# Mutating a helical minibinder against arsenate reductase ArsC

The starting design is an 84-residue minibinder that lays two helices against the arsenate reductase ArsC from Tissierella sp. Yu-01. Every structure here, and every gain, loss or tie, comes from computation rather than measurement.

Target sequence: MKKKVAFICVHNSCRSQMAEGWAKKLGSEVLEVYSAGTENYHEVKPLAVQVMEESGVDMRGHYPKLLSDIPEEVDILITMGCNVVCPFIPNSHSEDWGLDDPSGGPIEGYRITRDLIKEKVEALIRRVENNEL

Starting design: NNLSPEERERQELLRALRAYYAKYMASLKAKQARLAEMREELKKIQDGRKRREARKNIRDAEENIRDLKRALAAIQDAIDEAEQ

In silico complex, binder last:
Amino acid sequence: MKKKVAFICVHNSCRSQMAEGWAKKLGSEVLEVYSAGTENYHEVKPLAVQVMEESGVDMRGHYPKLLSDIPEEVDILITMGCNVVCPFIPNSHSEDWGLDDPSGGPIEGYRITRDLIKEKVEALIRRVENNEL
Amino acid sequence: NNLSPEERERQELLRALRAYYAKYMASLKAKQARLAEMREELKKIQDGRKRREARKNIRDAEENIRDLKRALAAIQDAIDEAEQ
């Protein structure tokens, strides 16, 4: 049975979209993948799409979502850098990855963030496969 | 000035990468200071549930600091490459 995972950041335009892309590509057999933001945003950042495509991850069909657009409850909740107010969705397990937002910086920052997220998603998948979550 | 278009692009990249490095270094220092505070706060917590939550937050912060150090190393590698 697949685990429901939600990746949350502020705008769902960069970090959480990269995590969704990686998790769908690498973990579709064990994960049901969602992502959302706490604030409205109109598009996935073009540089985020570009660097994910460089790694062979198809981002077509990805768009920023709000918490109301994803399941009311998930198995795993991952926040990408909550400040004072983290959104709450009922869950069995949560982590804060605390990743800095590459937006506004050079494309190399997006690539570094992409690769960090890949590693963290890979580790998450292994933990799910090993029944550690 | 006498810079070729290629050299101007290289200098702009280095400027952006160095600014990005400084931003991440400031973030690292802030997170290290916060982690130290969290560890001190944990010493004052008696309730078992609150202690478990505090320990979880500390583990998340420690992992984030490790990730940030790796990001800084990668930014430095990009700077070194651009300087060649």

On binder helix 1, Ala16, Leu17 and Tyr20 cover the target's surface from Pro102 to Gly109. Tyr24, Ser27 and Lys31 gather around Asp100 in a target loop.

On helix 2, Lys56, Asp60 and Asn64 follow the target's Ser94 to Gly98. Glu63, Asp67 and Arg70 form salt bridges with Lys120 and Glu119 on a target helix, while Ala74 and Ile75 rest against its Ile112.

Each candidate carries one binder mutation and is compared with the reference, the best design so far.

## p.Asn64Val

The p.Asn64Val candidate's affinity is estimated to be far below that of the reference. Asn64 hydrogen-bonds to the target backbone at Trp97 and Gly98. Valine has no polar side-chain atoms and only grazes this stretch. The binder's Ser27 and Lys31 also lose their bonds to the loop, suggesting that the branched side chain unsettles its surroundings.

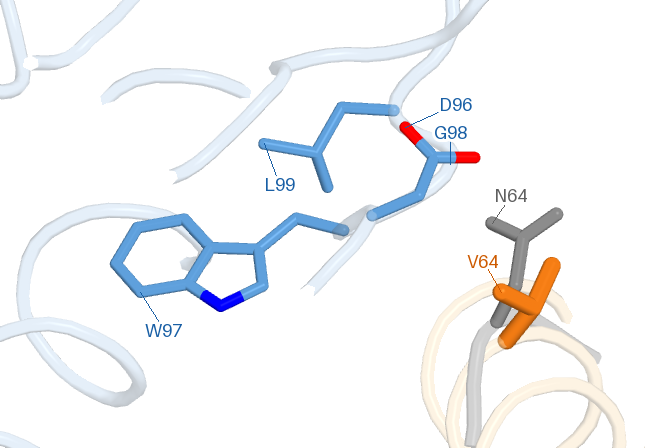
p.Asn64Val beside target residues Asp96 to Leu99, with the old side chain gray, the new one orange and the target's residues blue. Here and below, any dashes link polar atoms that lie close in one sampled model; some don't hold up in repeat predictions, and the text doesn't count them.

## p.Lys31Tyr

For p.Lys31Tyr, the predicted result is a large loss of binding. Lys31 forms a salt bridge with the target's Asp100 and a hydrogen bond to the Gly98 backbone. Tyrosine lies against Gly98 and bonds to Asp96 instead, while the binder's Asp60 and Asn64 each lose a backbone bond. The new contacts apparently cannot replace a positive charge beside this acidic loop.

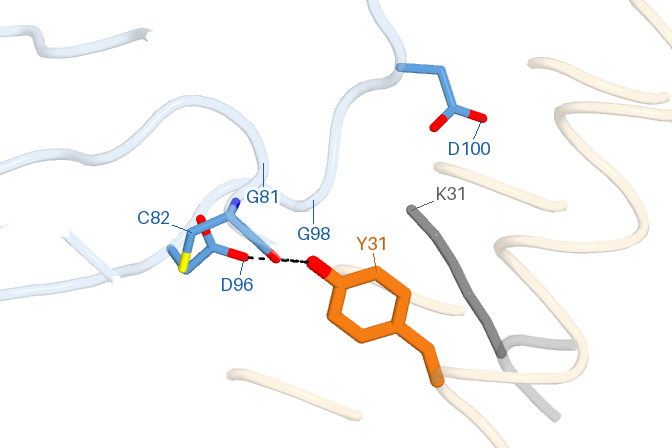
p.Lys31Tyr near the target's Asp96, Gly98 and Asp100.

## p.Lys31Asp

p.Lys31Asp is expected to leave the design a much weaker binder. Both lysine interactions vanish, and aspartate finds no lasting partner. It is shorter and shares the charge of the target's Asp100, so reach and repulsion may both matter.

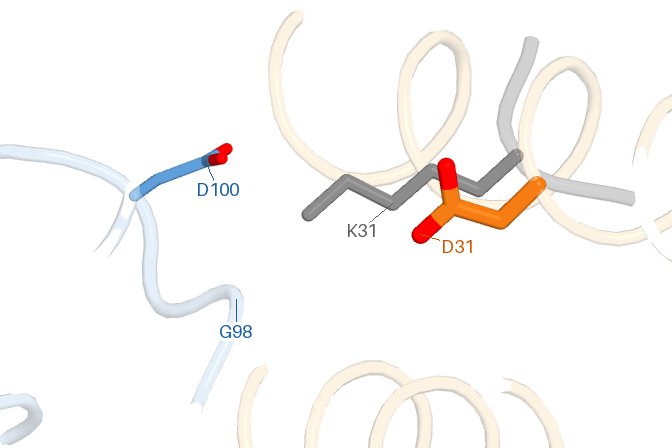
p.Lys31Asp with the target's Gly98 and Asp100.

## p.Leu17Gly

Affinity is estimated to fall far below the reference with p.Leu17Gly. Leu17 sits against the target's Glu108, but the candidate cannot be placed on the target with confidence, so its contacts are unknown. Glycine removes the side chain and tends to destabilize helices, and either effect could contribute.

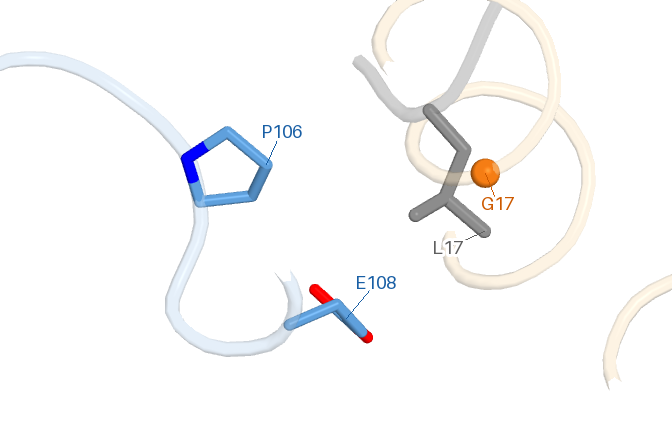
p.Leu17Gly with the target's Pro106 and Glu108.

## p.Tyr24Asn

With p.Tyr24Asn, modelled binding shows a gain over the reference. Tyrosine presses against the target's Asp100, whereas asparagine only brushes it. The binder's Leu17 picks up Pro106 and its Arg70 picks up Leu116, although Lys31 loses its bond to Gly98. A smaller polar residue may suit the space beside the aspartate, but the contacts do not settle the cause. This candidate becomes the reference.

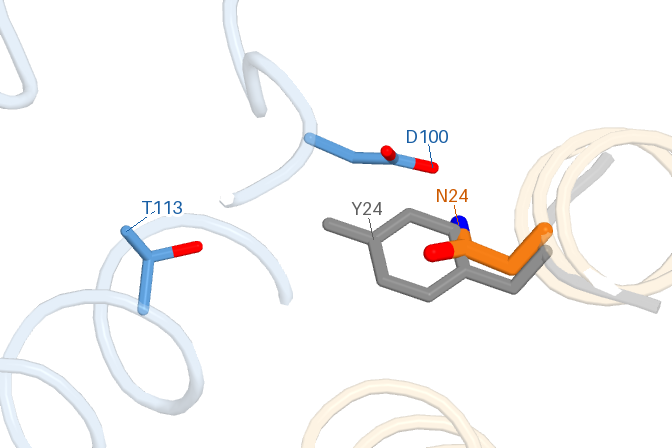
p.Tyr24Asn near the target's Asp100 and Thr113.

## p.Ala71Val

p.Ala71Val is predicted to make a stronger binder. Alanine scarcely reaches the target's Ile112 and Leu116, while valine packs against Ile112, plausibly filling a hydrophobic gap. Binder residues Arg70 and Ile75 give up packing contacts, but Asp67 settles against Leu116 and Lys31 regains its Gly98 bond. The reference now carries both p.Tyr24Asn and p.Ala71Val.

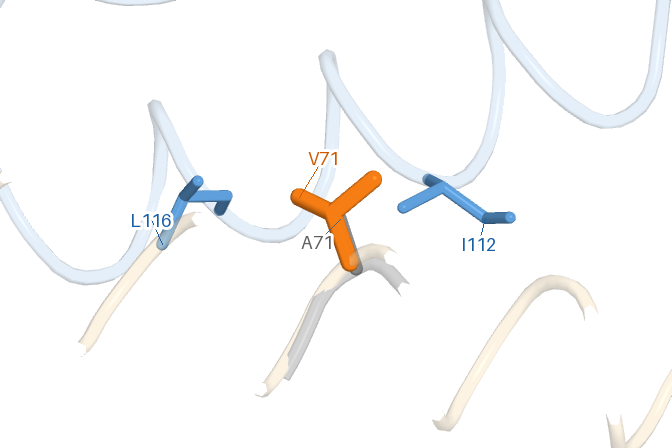
p.Ala71Val facing the target's Ile112 and Leu116.

## p.Tyr20Arg

The estimated affinity of p.Tyr20Arg is much lower than that of the reference. The tyrosine ring covers the target's Pro102, Pro106 and Gly109. Arginine keeps only Pro102 and forms a salt bridge with Asp100, while the binder's Ser27 loses its bond to Asp100 and Lys31 its bond to Gly98. The new charge pair seems a poor trade for broad ring packing and established hydrogen bonds.

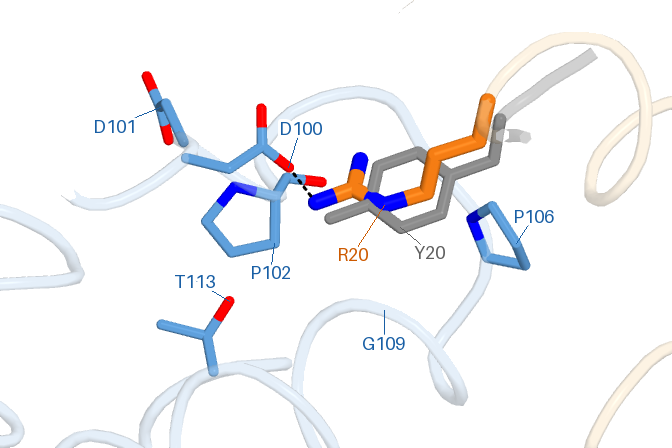
p.Tyr20Arg among the target's Asp100, Pro102, Pro106 and Gly109.

## p.Val71Leu

For p.Val71Leu, computed binding drops sharply relative to the reference. Leucine keeps valine's contact with the target's Ile112 and adds Leu116. However, the binder's Lys31 loses both loop interactions, and Asn64 loses its Trp97 bond. Valine may already fill the available space, so that a longer side chain shifts the binder.

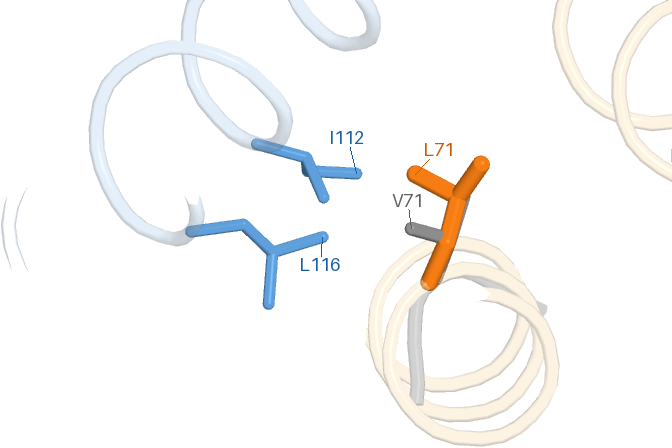
p.Val71Leu against the target's Ile112 and Leu116.

## p.Arg70Gln

p.Arg70Gln is expected to leave an about equally good binder. The salt bridge to the target's Glu119 becomes a hydrogen bond, and the binder's Ile75 returns to Ile112. A neutral polar partner appears sufficient here. The reference keeps arginine.

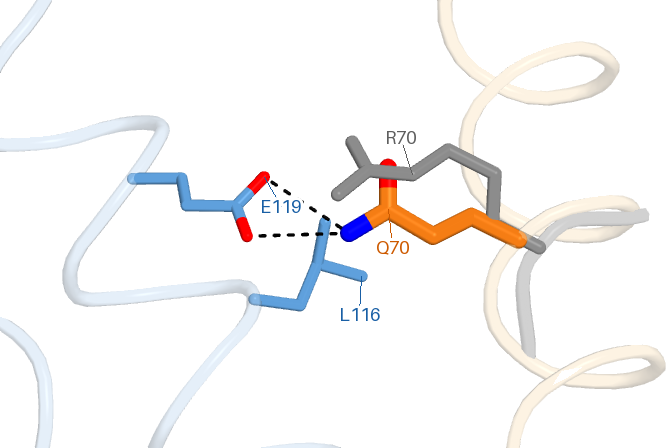
p.Arg70Gln near the target's Leu116 and Glu119.

## p.Glu53Gln

Affinity for p.Glu53Gln is estimated to be close to that of the reference. Neither side chain makes lasting contact with the target, which probably explains why removing the charge matters little. Glu53 stays.

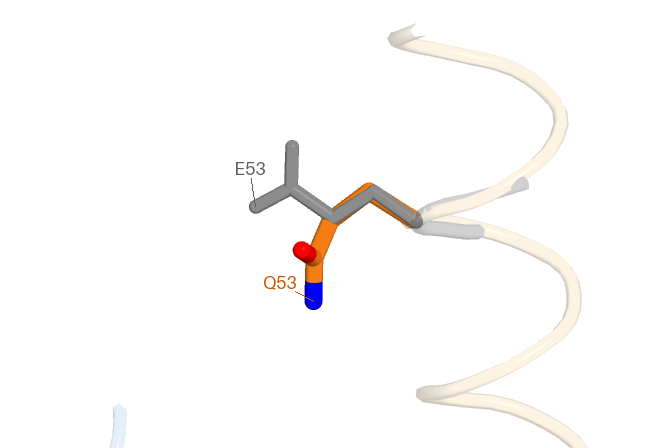
p.Glu53Gln, with no target residue near enough to be drawn.

## p.Asn64Ser

Modelled binding for p.Asn64Ser is on a par with the reference. Serine gives up the bond to the target's Trp97, but still nestles against Gly98 and bonds to its backbone. Unlike valine, it is small and polar, which seems to be enough. The reference retains asparagine.

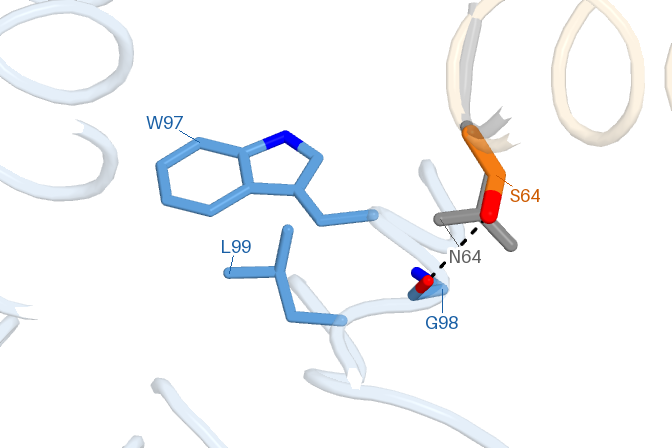
p.Asn64Ser beside the target's Trp97, Gly98 and Leu99.

## p.Lys23Met

p.Lys23Met is predicted to bind about as well as the reference. Lysine only skims the target's Asp101 and Ser103, and methionine makes no persistent contact, so there is probably little to lose. The mutation is not carried forward.

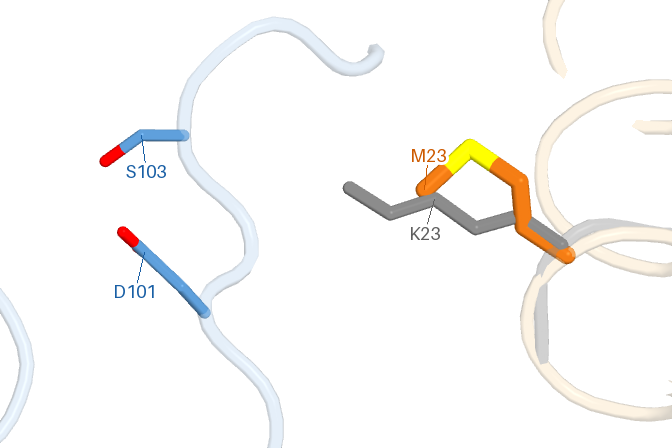
p.Lys23Met near the target's Asp101 and Ser103.

## p.Arg70Lys

The estimated affinity of p.Arg70Lys is near that of the reference. Lysine preserves the salt bridge to the target's Glu119. Together with glutamine, this suggests that several long polar side chains can serve. Arg70 remains.

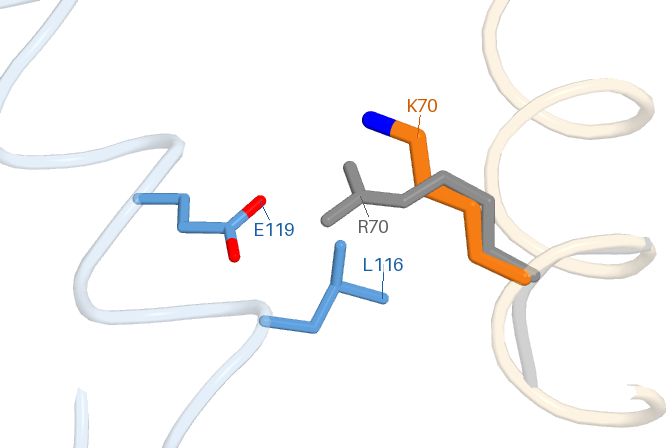
p.Arg70Lys with the target's Leu116 and Glu119.

## p.Leu68Gly

For p.Leu68Gly, the computed result is parity with the reference. Leucine's faint contact with the target's Asp100 disappears. The binder's Asn64 loses both backbone bonds and Asp60 its packing on Asp96, while Lys23 gains a bond to the Asp101 backbone. These contacts do not readily explain the tie, but they caution against treating every hydrogen bond as essential. Leu68 is kept.

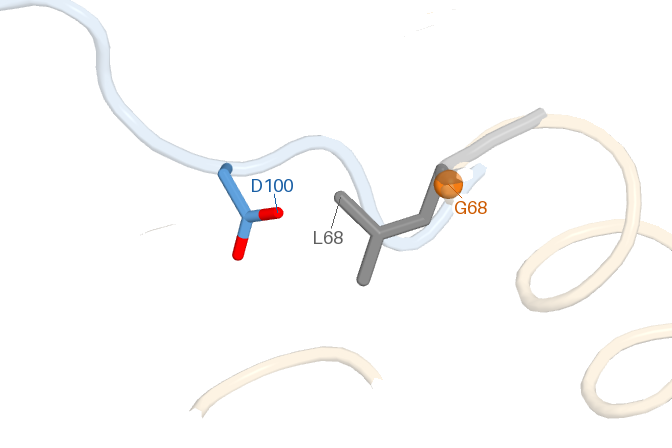
p.Leu68Gly near the target's Asp100.

## p.Glu63Asp

p.Glu63Asp is expected to leave binding roughly unchanged. The shorter aspartate loses the salt bridge to the target's Lys120. The binder's Asp67 still pairs with that lysine, perhaps making the second bridge dispensable. The reference keeps glutamate.

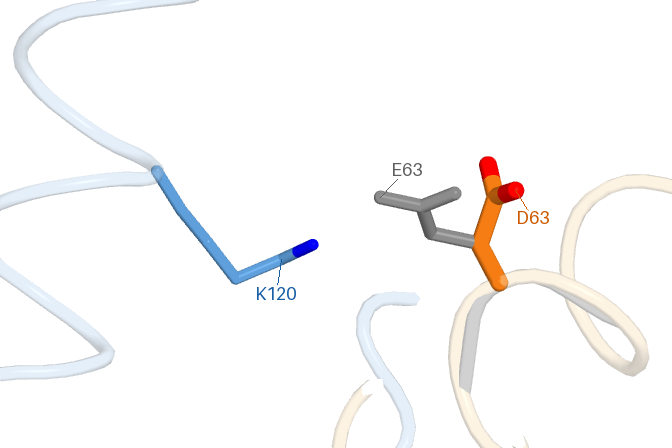
p.Glu63Asp with the target's Lys120.

## p.Asn64Phe

The affinity of p.Asn64Phe is estimated to be far lower than that of the reference. Phenylalanine lies against the target's Gly98 but cannot make asparagine's hydrogen bonds, and the binder's Lys31 loses both loop interactions. As with valine, a nonpolar side chain here seems to disturb the wider network, so the mutation is dropped.

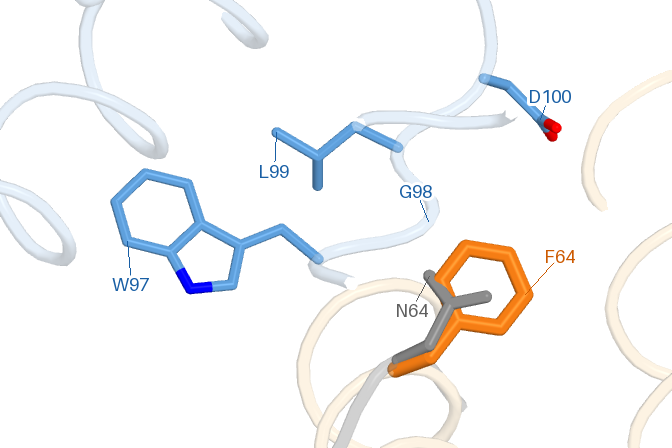
p.Asn64Phe beside target residues Trp97 to Asp100.

## The resulting design

The best design combines p.Tyr24Asn and p.Ala71Val. It is predicted to bind far better than the starting design, with a confidently modelled interface.

Final design: NNLSPEERERQELLRALRAYYAKNMASLKAKQARLAEMREELKKIQDGRKRREARKNIRDAEENIRDLKRVLAAIQDAIDEAEQ

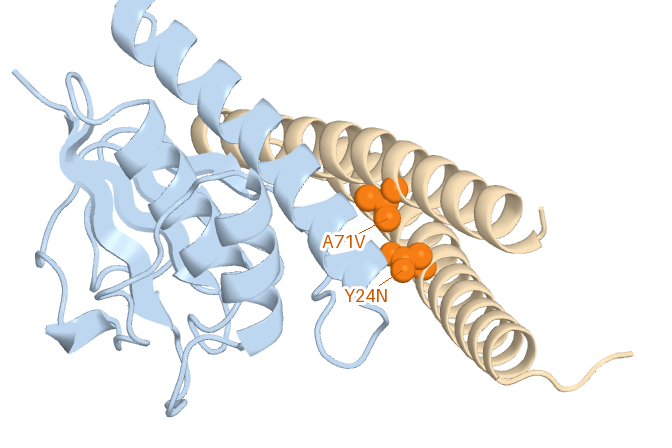
The whole final complex, with the target pale blue, the binder pale orange and the side chains that differ from the start as orange spheres.

## What this target wants from a binder

At the target's Trp97 to Asp100, the predictions favor lysine at binder position 31 and a compact polar residue, asparagine or serine, at 64. Every candidate that loses the salt bridge from Lys31 to Asp100 fares much worse. At position 24, asparagine is preferred to tyrosine.

On the neighboring surfaces, they favor tyrosine at 20 over the target's prolines, leucine at 17 beside Pro106 and Glu108, and valine at 71 against Ile112, where alanine seems too small and leucine too long. Position 70 accepts arginine, lysine or glutamine opposite Glu119, and positions 23, 53, 63 and 68 each tolerate the one substitution tried.

The predictions argue against tyrosine or aspartate at 31, branched or bulky nonpolar residues at 64, glycine at 17 and arginine at 20. An added contact appears to be worth little if it disturbs the binder's hold on the Asp100 loop.